# Fitting a minibinder to the loops of a bacterial amidase

How can a helical binder grip a surface made mostly of loops? This site on a bacterial nicotinamidase-like amidase mixes aromatic rings and prolines with polar backbone and acidic side chains. An 87-residue minibinder must cover the greasy parts while satisfying the polar ones.

Target sequence: MNLHFLIIDPQNDFANPRGSLFVPGADKDLERLAILLKRHLTQVNAIHVTLDTHHWVDIAHPIFWLDNQGHSPEPFTIITEEAVLTGQWQTRQPHCQTRALEYVQSLQANGRYQLTIWPPHCLIGKPGHNVVTPLAEILTEWENTFAMVNYVIKGSNHWTEHYSAVRAEVPDPDDPSTLLNTGLIDELKQADLIACSGQALSHCVANTLRDITTNWSQENISKLVLIEDTTSPVPGFEELAQQFLTEMKARGMHTVKSTEFLV

Starting binder: GKMTEMQLRILIGKFAWKHNKDDDHVIDEVKDFVREVADESPRLALVAVRIFRNHFDYYFPGDDEYDDLREWLDEEDEELEEEDENN

Structure prediction before any mutation:
């Protein structure tokens, strides 16, 4: 059996209680994932780990923006099209204003998200970017069998946002890495079974699985098994996460608890 | 502009993120948040009540520390739903 694991953003900033954008429950989720993965190490053919990856300067980080008083937005501020048009929110570098407006307009036209300012997180070269220790240890144990984890980085283009591991919400046409990652999707399609987990259920997990499966048949979607106790929603989005699960199950995805997977 | 349901979910996410490290006042602050939203829009307050109810059901199922809060949220749901239906 060709068994793959797809592990979304299992990083300290999301899954360590001290992380800058901690998802409640994610620490226990990834402990359970580490136990599950350890149990199946000799059966695993591929492990894909997506990594949210940012510079300090990012369109979704406070430093990018100023209000009329010269102050950057607090985390969780929403930057609306109207606020940019009226100058309520201005880019720190004035020459960026026109492109930033176009980005906000394109993001809103997508209908999936508005521009939300996040605490800076998963920063290149900082501990928040690292995979949480319990999982990192098991990944090393798997690599000691002469295997290589497929690390899939996303979000390092400061003009884009990745709520999906396989594409930017608004791709930058000059940066192919922001377009749909057909290589990863095609590799996953060759698996017999794909165990899915990671953070957050309501956001990157949901959007990655939707984007991977956009053109998949029910036969291929039925290869997906979401390990339900290894993923948690962002607070406030619990109902939307449940709607995602209902949607994907209707399309053929399976869900199981970590203790029941391939038992 | 007019606050959307999605913007409200983001604000509730901020609330949870901010208070993750200080739990002593969370019940009163949930009530205050709902009341502030209700002053602006009873319809959005109804949405907020339901989002908070789902949150506590998801993360604290059966935790009796939050029984009074859950009851308060259910009462607010009924009151706000009547206002919404009449408007």

All structures and binding effects here are computed, not measured. Each mutant is compared with the parent sequence, the best design so far. Mutations are always in the binder.

## R9I and H55W

R9, in helix 1, hydrogen-bonds to the target's G236 backbone and pairs with E239. H55, in helix 3, hydrogen-bonds to target E238. What do these mutations do to affinity?

Result: They sharply lower predicted affinity, and no reliable pose emerges. Losing polar partners for the target's glutamates may be responsible.

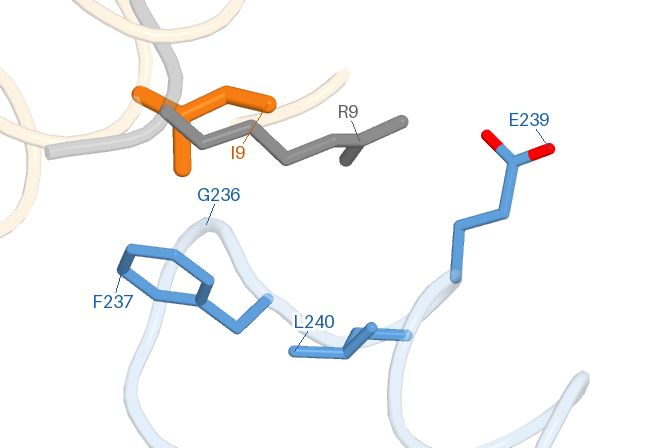
R9I near target G236, F237 and E239, with the old side chain gray, the new orange and target residues blue. Dashes in these pictures mark polar contacts in a single prediction; the discussion ignores those that don't recur across predictions.

## I10M and Y58F

I10 (helix 1) rests against target F76, I78 and F237, and Y58 (helix 3) against P233 and E238. Would this mutant bind less well than the parent sequence?

Result: Yes, less well, by prediction. M10 additionally reaches target T116 and W118, while F58 loses E238. The missing hydroxyl or methionine's flexibility could outweigh the extra packing.

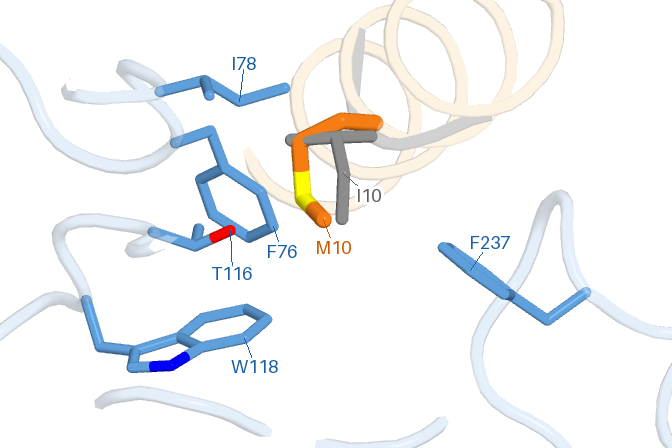
I10M with target F76, I78, T116, W118 and F237.

## R9D and Y58E

Both R9 and Y58 contact the target's glutamates. Do these mutations give better affinity?

Result: No, far poorer predicted affinity, with no dependable placement. The new acids probably repel target E238 and E239.

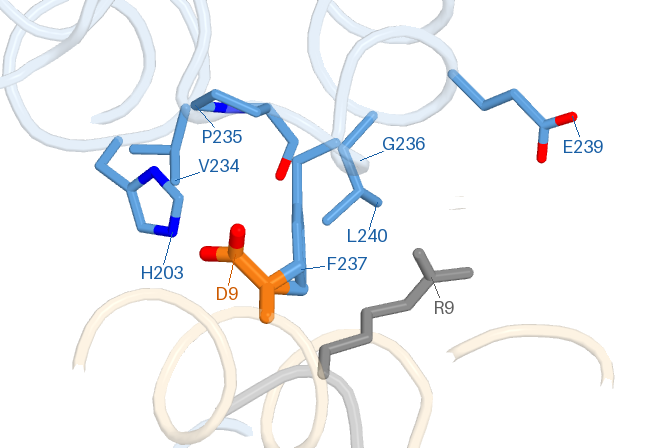
R9D with target G236, F237 and E239.

## A16P and N54H

A16 (helix 1) sits against target P235, and N54 (helix 3) grazes E239. How does this pair look for binding?

Result: Poor; predicted binding deteriorates greatly and the pose is uncertain. Proline lacks a backbone NH and may distort the helix.

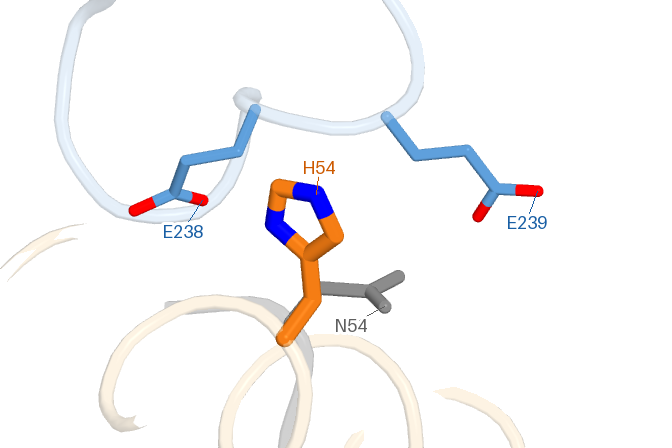
N54H, overlaid on the parent's pose, with target E238 and E239.

## A16D and Y59M

A16 meets target P235, while Y59 (helix 3) hydrogen-bonds to the backbone of target P24 and P233. What happens to affinity?

Result: It is predicted to fall steeply, without a convincing complex. Methionine cannot replace tyrosine's hydroxyl, and aspartate likely suits a proline surface poorly.

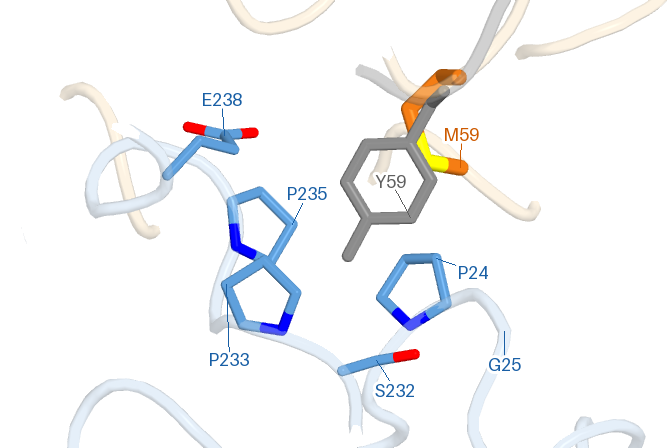
Y59M, overlaid on the parent's pose, with target P24, P233 and E238.

## R9F and Y59W

R9 and Y59 both hydrogen-bond to target backbone. Would this mutant bind less well?

Result: Yes, far less well in the model, which finds no firm pose. Neither new ring seems able to reproduce those bonds.

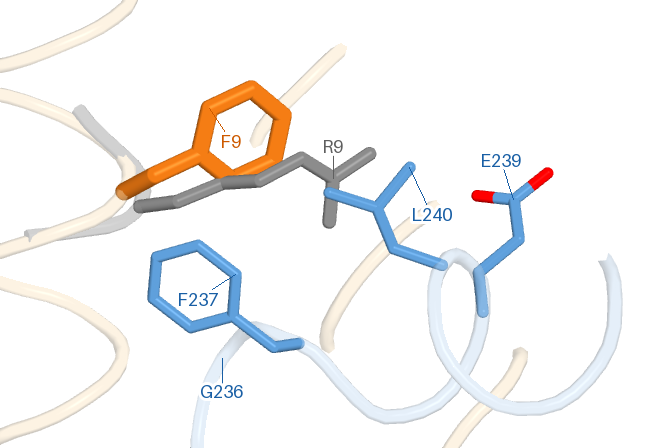
R9F, overlaid on the parent's pose, with target G236, F237 and E239.

## R9L and W17F

R9 lies along target F237 and L240. W17 (helix 1) contacts target L21, P75, F76 and P119 and hydrogen-bonds to the S20 backbone. Does affinity improve?

Result: No, computed affinity is much poorer and the binding mode unresolved. Both replacements are smaller and lack side-chain hydrogen-bond donors, so either could be at fault.

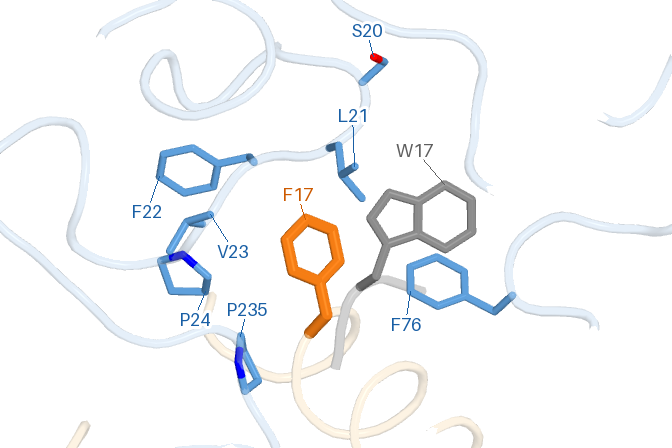
W17F, overlaid on the parent's pose, with target S20, L21 and F76.

## Q7S and K14I

In helix 1, Q7 hydrogen-bonds to target Q114, and K14 forms a salt bridge with target E74. How does this pair look?

Result: Poor; modelled binding drops heavily, leaving no trustworthy pose. Serine may be too short for its partner, and isoleucine has no charge.

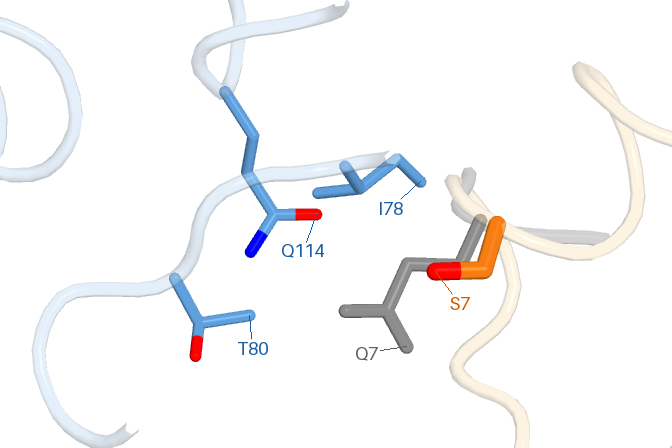
Q7S, overlaid on the parent's pose, with target I78, T80 and Q114.

## R9E and G13D

R9 pairs with target E239, and G13 (helix 1) only brushes target F76 and P235. What do these mutations do to affinity?

Result: They greatly lower the predicted affinity, and placement is unreliable. E9 would probably face a like charge, and D13 a nonpolar patch.

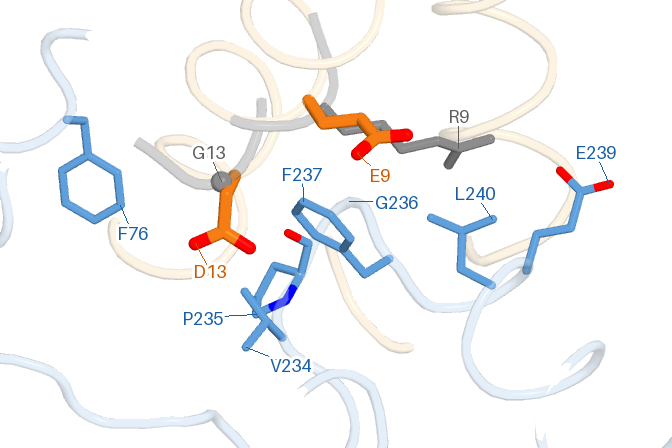
R9E and G13D, overlaid on the parent's pose, with target F76, P235 and E239.

## G13L and I51L

G13 has no side chain to offer target F76, while I51 (helix 3) touches target G236. Would this mutant bind less well?

Result: No, it is predicted to bind better and becomes the parent sequence. L13 nestles against target F76 and V234, and L51 only skims G236. The pose shifts: binder K18 pairs with target E74, while R9 loses E239. Leucine at 13 plausibly fills a gap and steadies the helix, though its effect is not isolated.

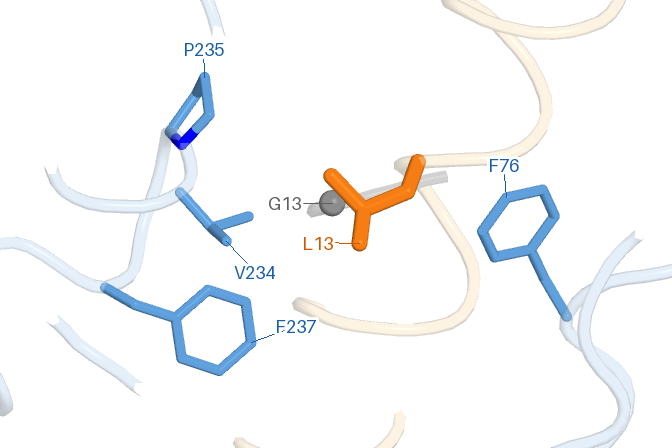
G13L with target F76, V234, P235 and F237.

## K14A and K18N

K14 now leans on target F76, and K18, also in helix 1, pairs with target E74. Does this mutant have better affinity?

Result: No, much poorer expected affinity. A14 still touches F76, but N18 has no lasting contact and the binder shifts. Removing positive charge near E74 may explain the drop.

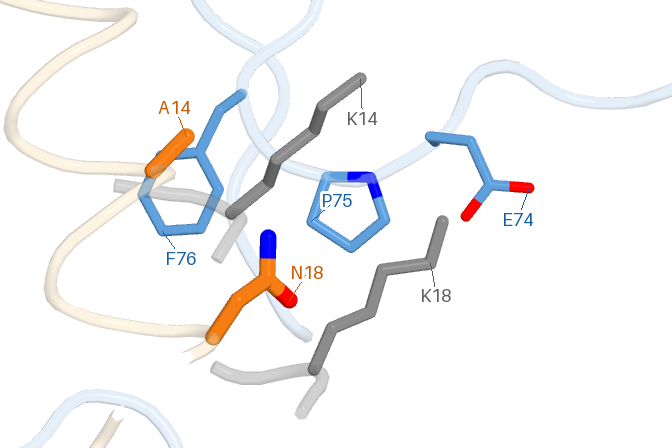
K14A and K18N with target E74, P75 and F76.

## M6I and W17M

M6 (helix 1) contacts target F237, and W17 covers target P75, F76 and P119. How does this pair look?

Result: Poor; predicted binding weakens greatly. In a shifted pose, I6 merely grazes target I78 and Q114, while M17 meets L21 and F76 but neither proline. Losing the broad indole ring probably contributes.

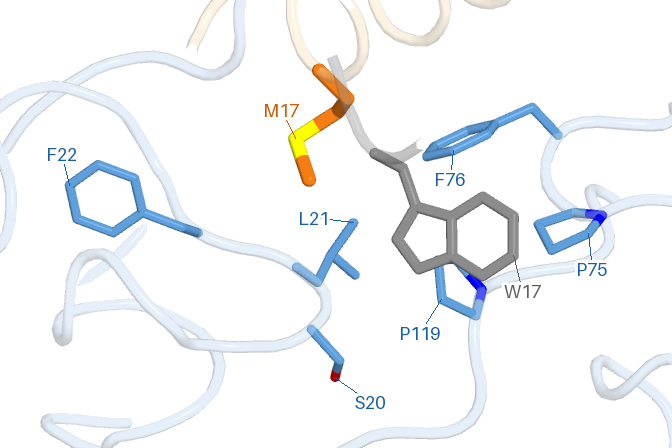
W17M with target L21, P75, F76 and P119.

## L13G and H19E

L13 contacts target F76 and V234, whereas H19 (helix 1) has no regular target partner. What happens to affinity?

Result: Computed affinity falls sharply. The pose moves, G13 scarcely reaches the target, and E19 makes no stable contact. This supports the value of leucine at 13, although the added charge could also matter.

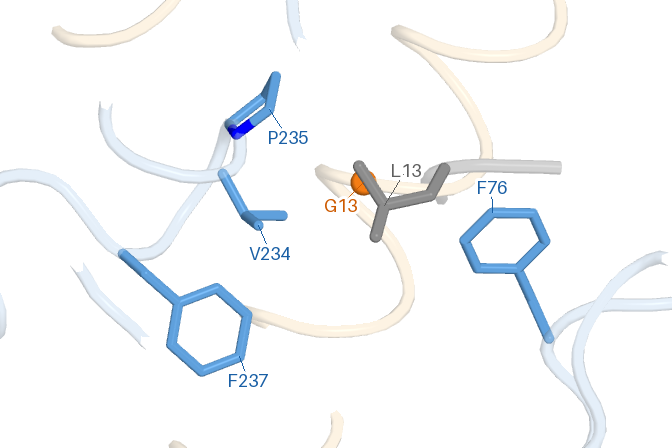
L13G with target F76, V234, P235 and F237.

## R9K and I10Q

R9 still hydrogen-bonds to the target's G236 backbone, and I10 touches target I78, T116 and F237. Would this mutant bind less well?

Result: Yes, far less well by prediction, with no settled pose. Lysine keeps the charge but may lack arginine's hydrogen-bonding geometry, and glutamine brings polarity to a largely greasy patch.

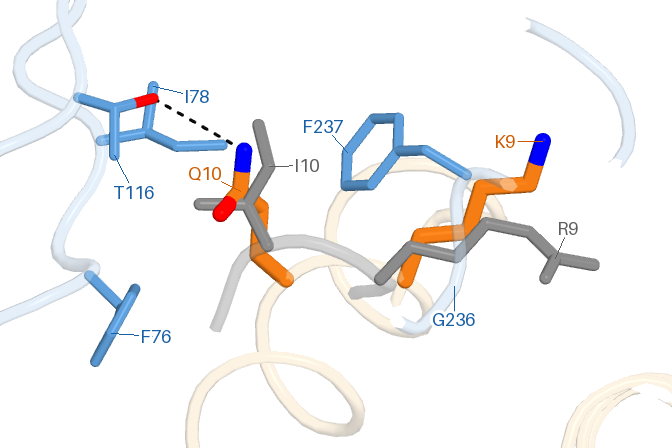
R9K and I10Q with target I78, T116, G236 and F237.

## L13R and Y58F

L13 lies against target F76 and V234, and Y58 now against P24 and P235. Does affinity improve?

Result: No, predicted affinity is far poorer and the complex ill-defined. Burying arginine's charge is likely costly, and Y58F also featured in an earlier decline.

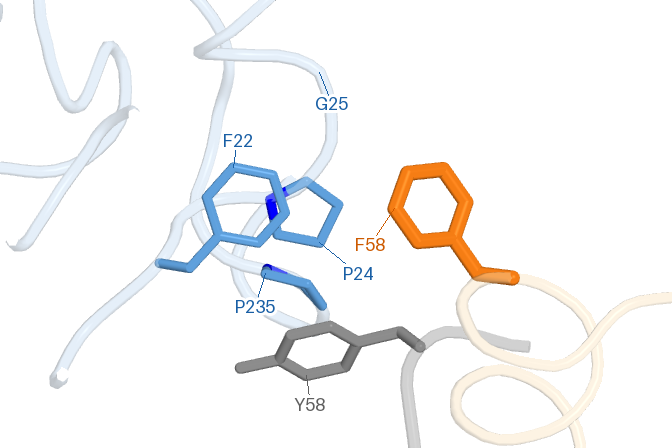
Y58F, overlaid on the parent's pose, with target F22, P24 and P235.

## M6Y and N20H

M6 touches target F237, while N20 (helix 1) now has no consistent target contact. How does this pair look?

Result: Promising; predicted binding improves, and this becomes the parent sequence. Y6 spreads across target I78, Y113, Q114 and F237 and hydrogen-bonds to T116. H20 meets target P17 and F22, bonding to the P17 backbone. As the pose shifts, R9 regains target E239 and Q7 loses Q114. Both rings combine packing with a hydrogen bond, so either may drive the gain.

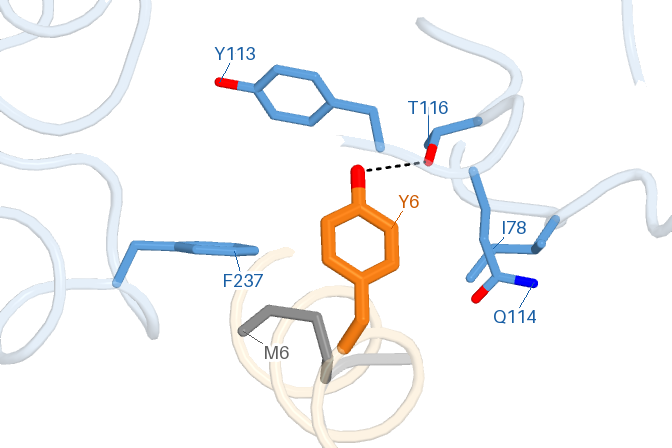
M6Y with target I78, Y113, Q114, T116 and F237.

## I10F and Y58D

I10 fits among target F76, I78, T116 and F237. Y58 now hydrogen-bonds to the backbone of target P24 and P233. What do these mutations do to affinity?

Result: They lower modelled affinity substantially. F10 contacts target W118 and F237, D58 loses the backbone bonds, and the shifted pose costs Y6 its bond to T116. Phenylalanine may be too bulky here, and aspartate too short.

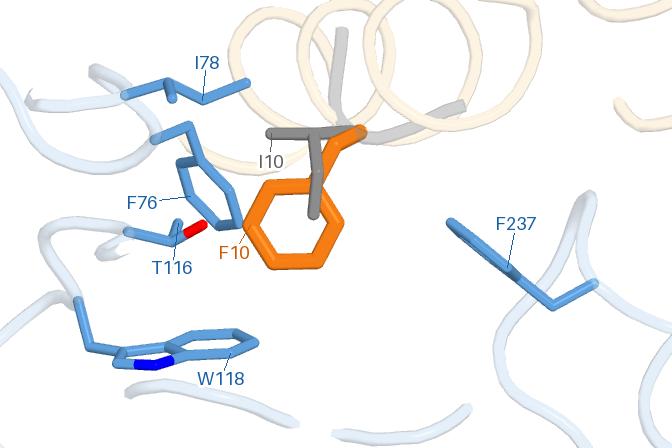
I10F with target F76, I78, T116, W118 and F237.

## What does this target want?

The best design carries M6Y, G13L, N20H and I51L. It is predicted to bind far better than the start, with a confidently modelled interface.

Final binder: GKMTEYQLRILILKFAWKHHKDDDHVIDEVKDFVREVADESPRLALVAVRLFRNHFDYYFPGDDEYDDLREWLDEEDEELEEEDENN

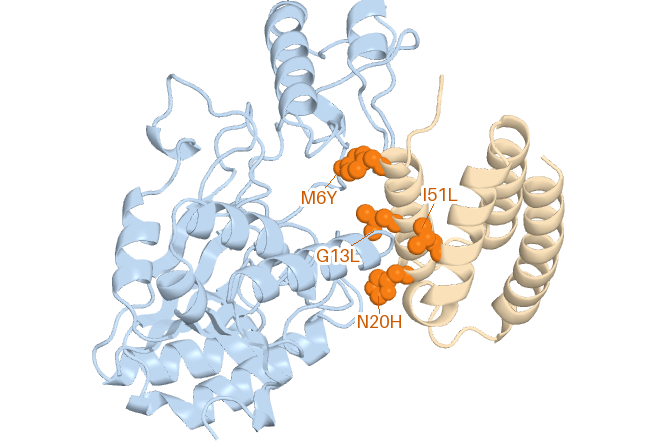
The final complex, with the target pale blue, the binder pale orange and side chains that differ from the start as orange spheres.

Because mutations come in pairs, single-position preferences remain inferences. On helix 1, the predictions favor a nonpolar core: I10 and L13 against target F76 and its neighbors, W17 against L21 and P119, and small A16 beside P235. They favor flanking rings that can hydrogen-bond, Y6 to target T116 and H20 to the P17 backbone. They also favor arginine at 9, reaching target G236 and E239; every mutant replacing it fares far worse.

On helix 3, the predictions favor tyrosines at 58 and 59, which cover target prolines and bond to loop backbone, with H55 beside target E238. They disfavor acids near the target's glutamates, charged or polar groups in the core, proline within helix 1, and stripping the lysines near target E74.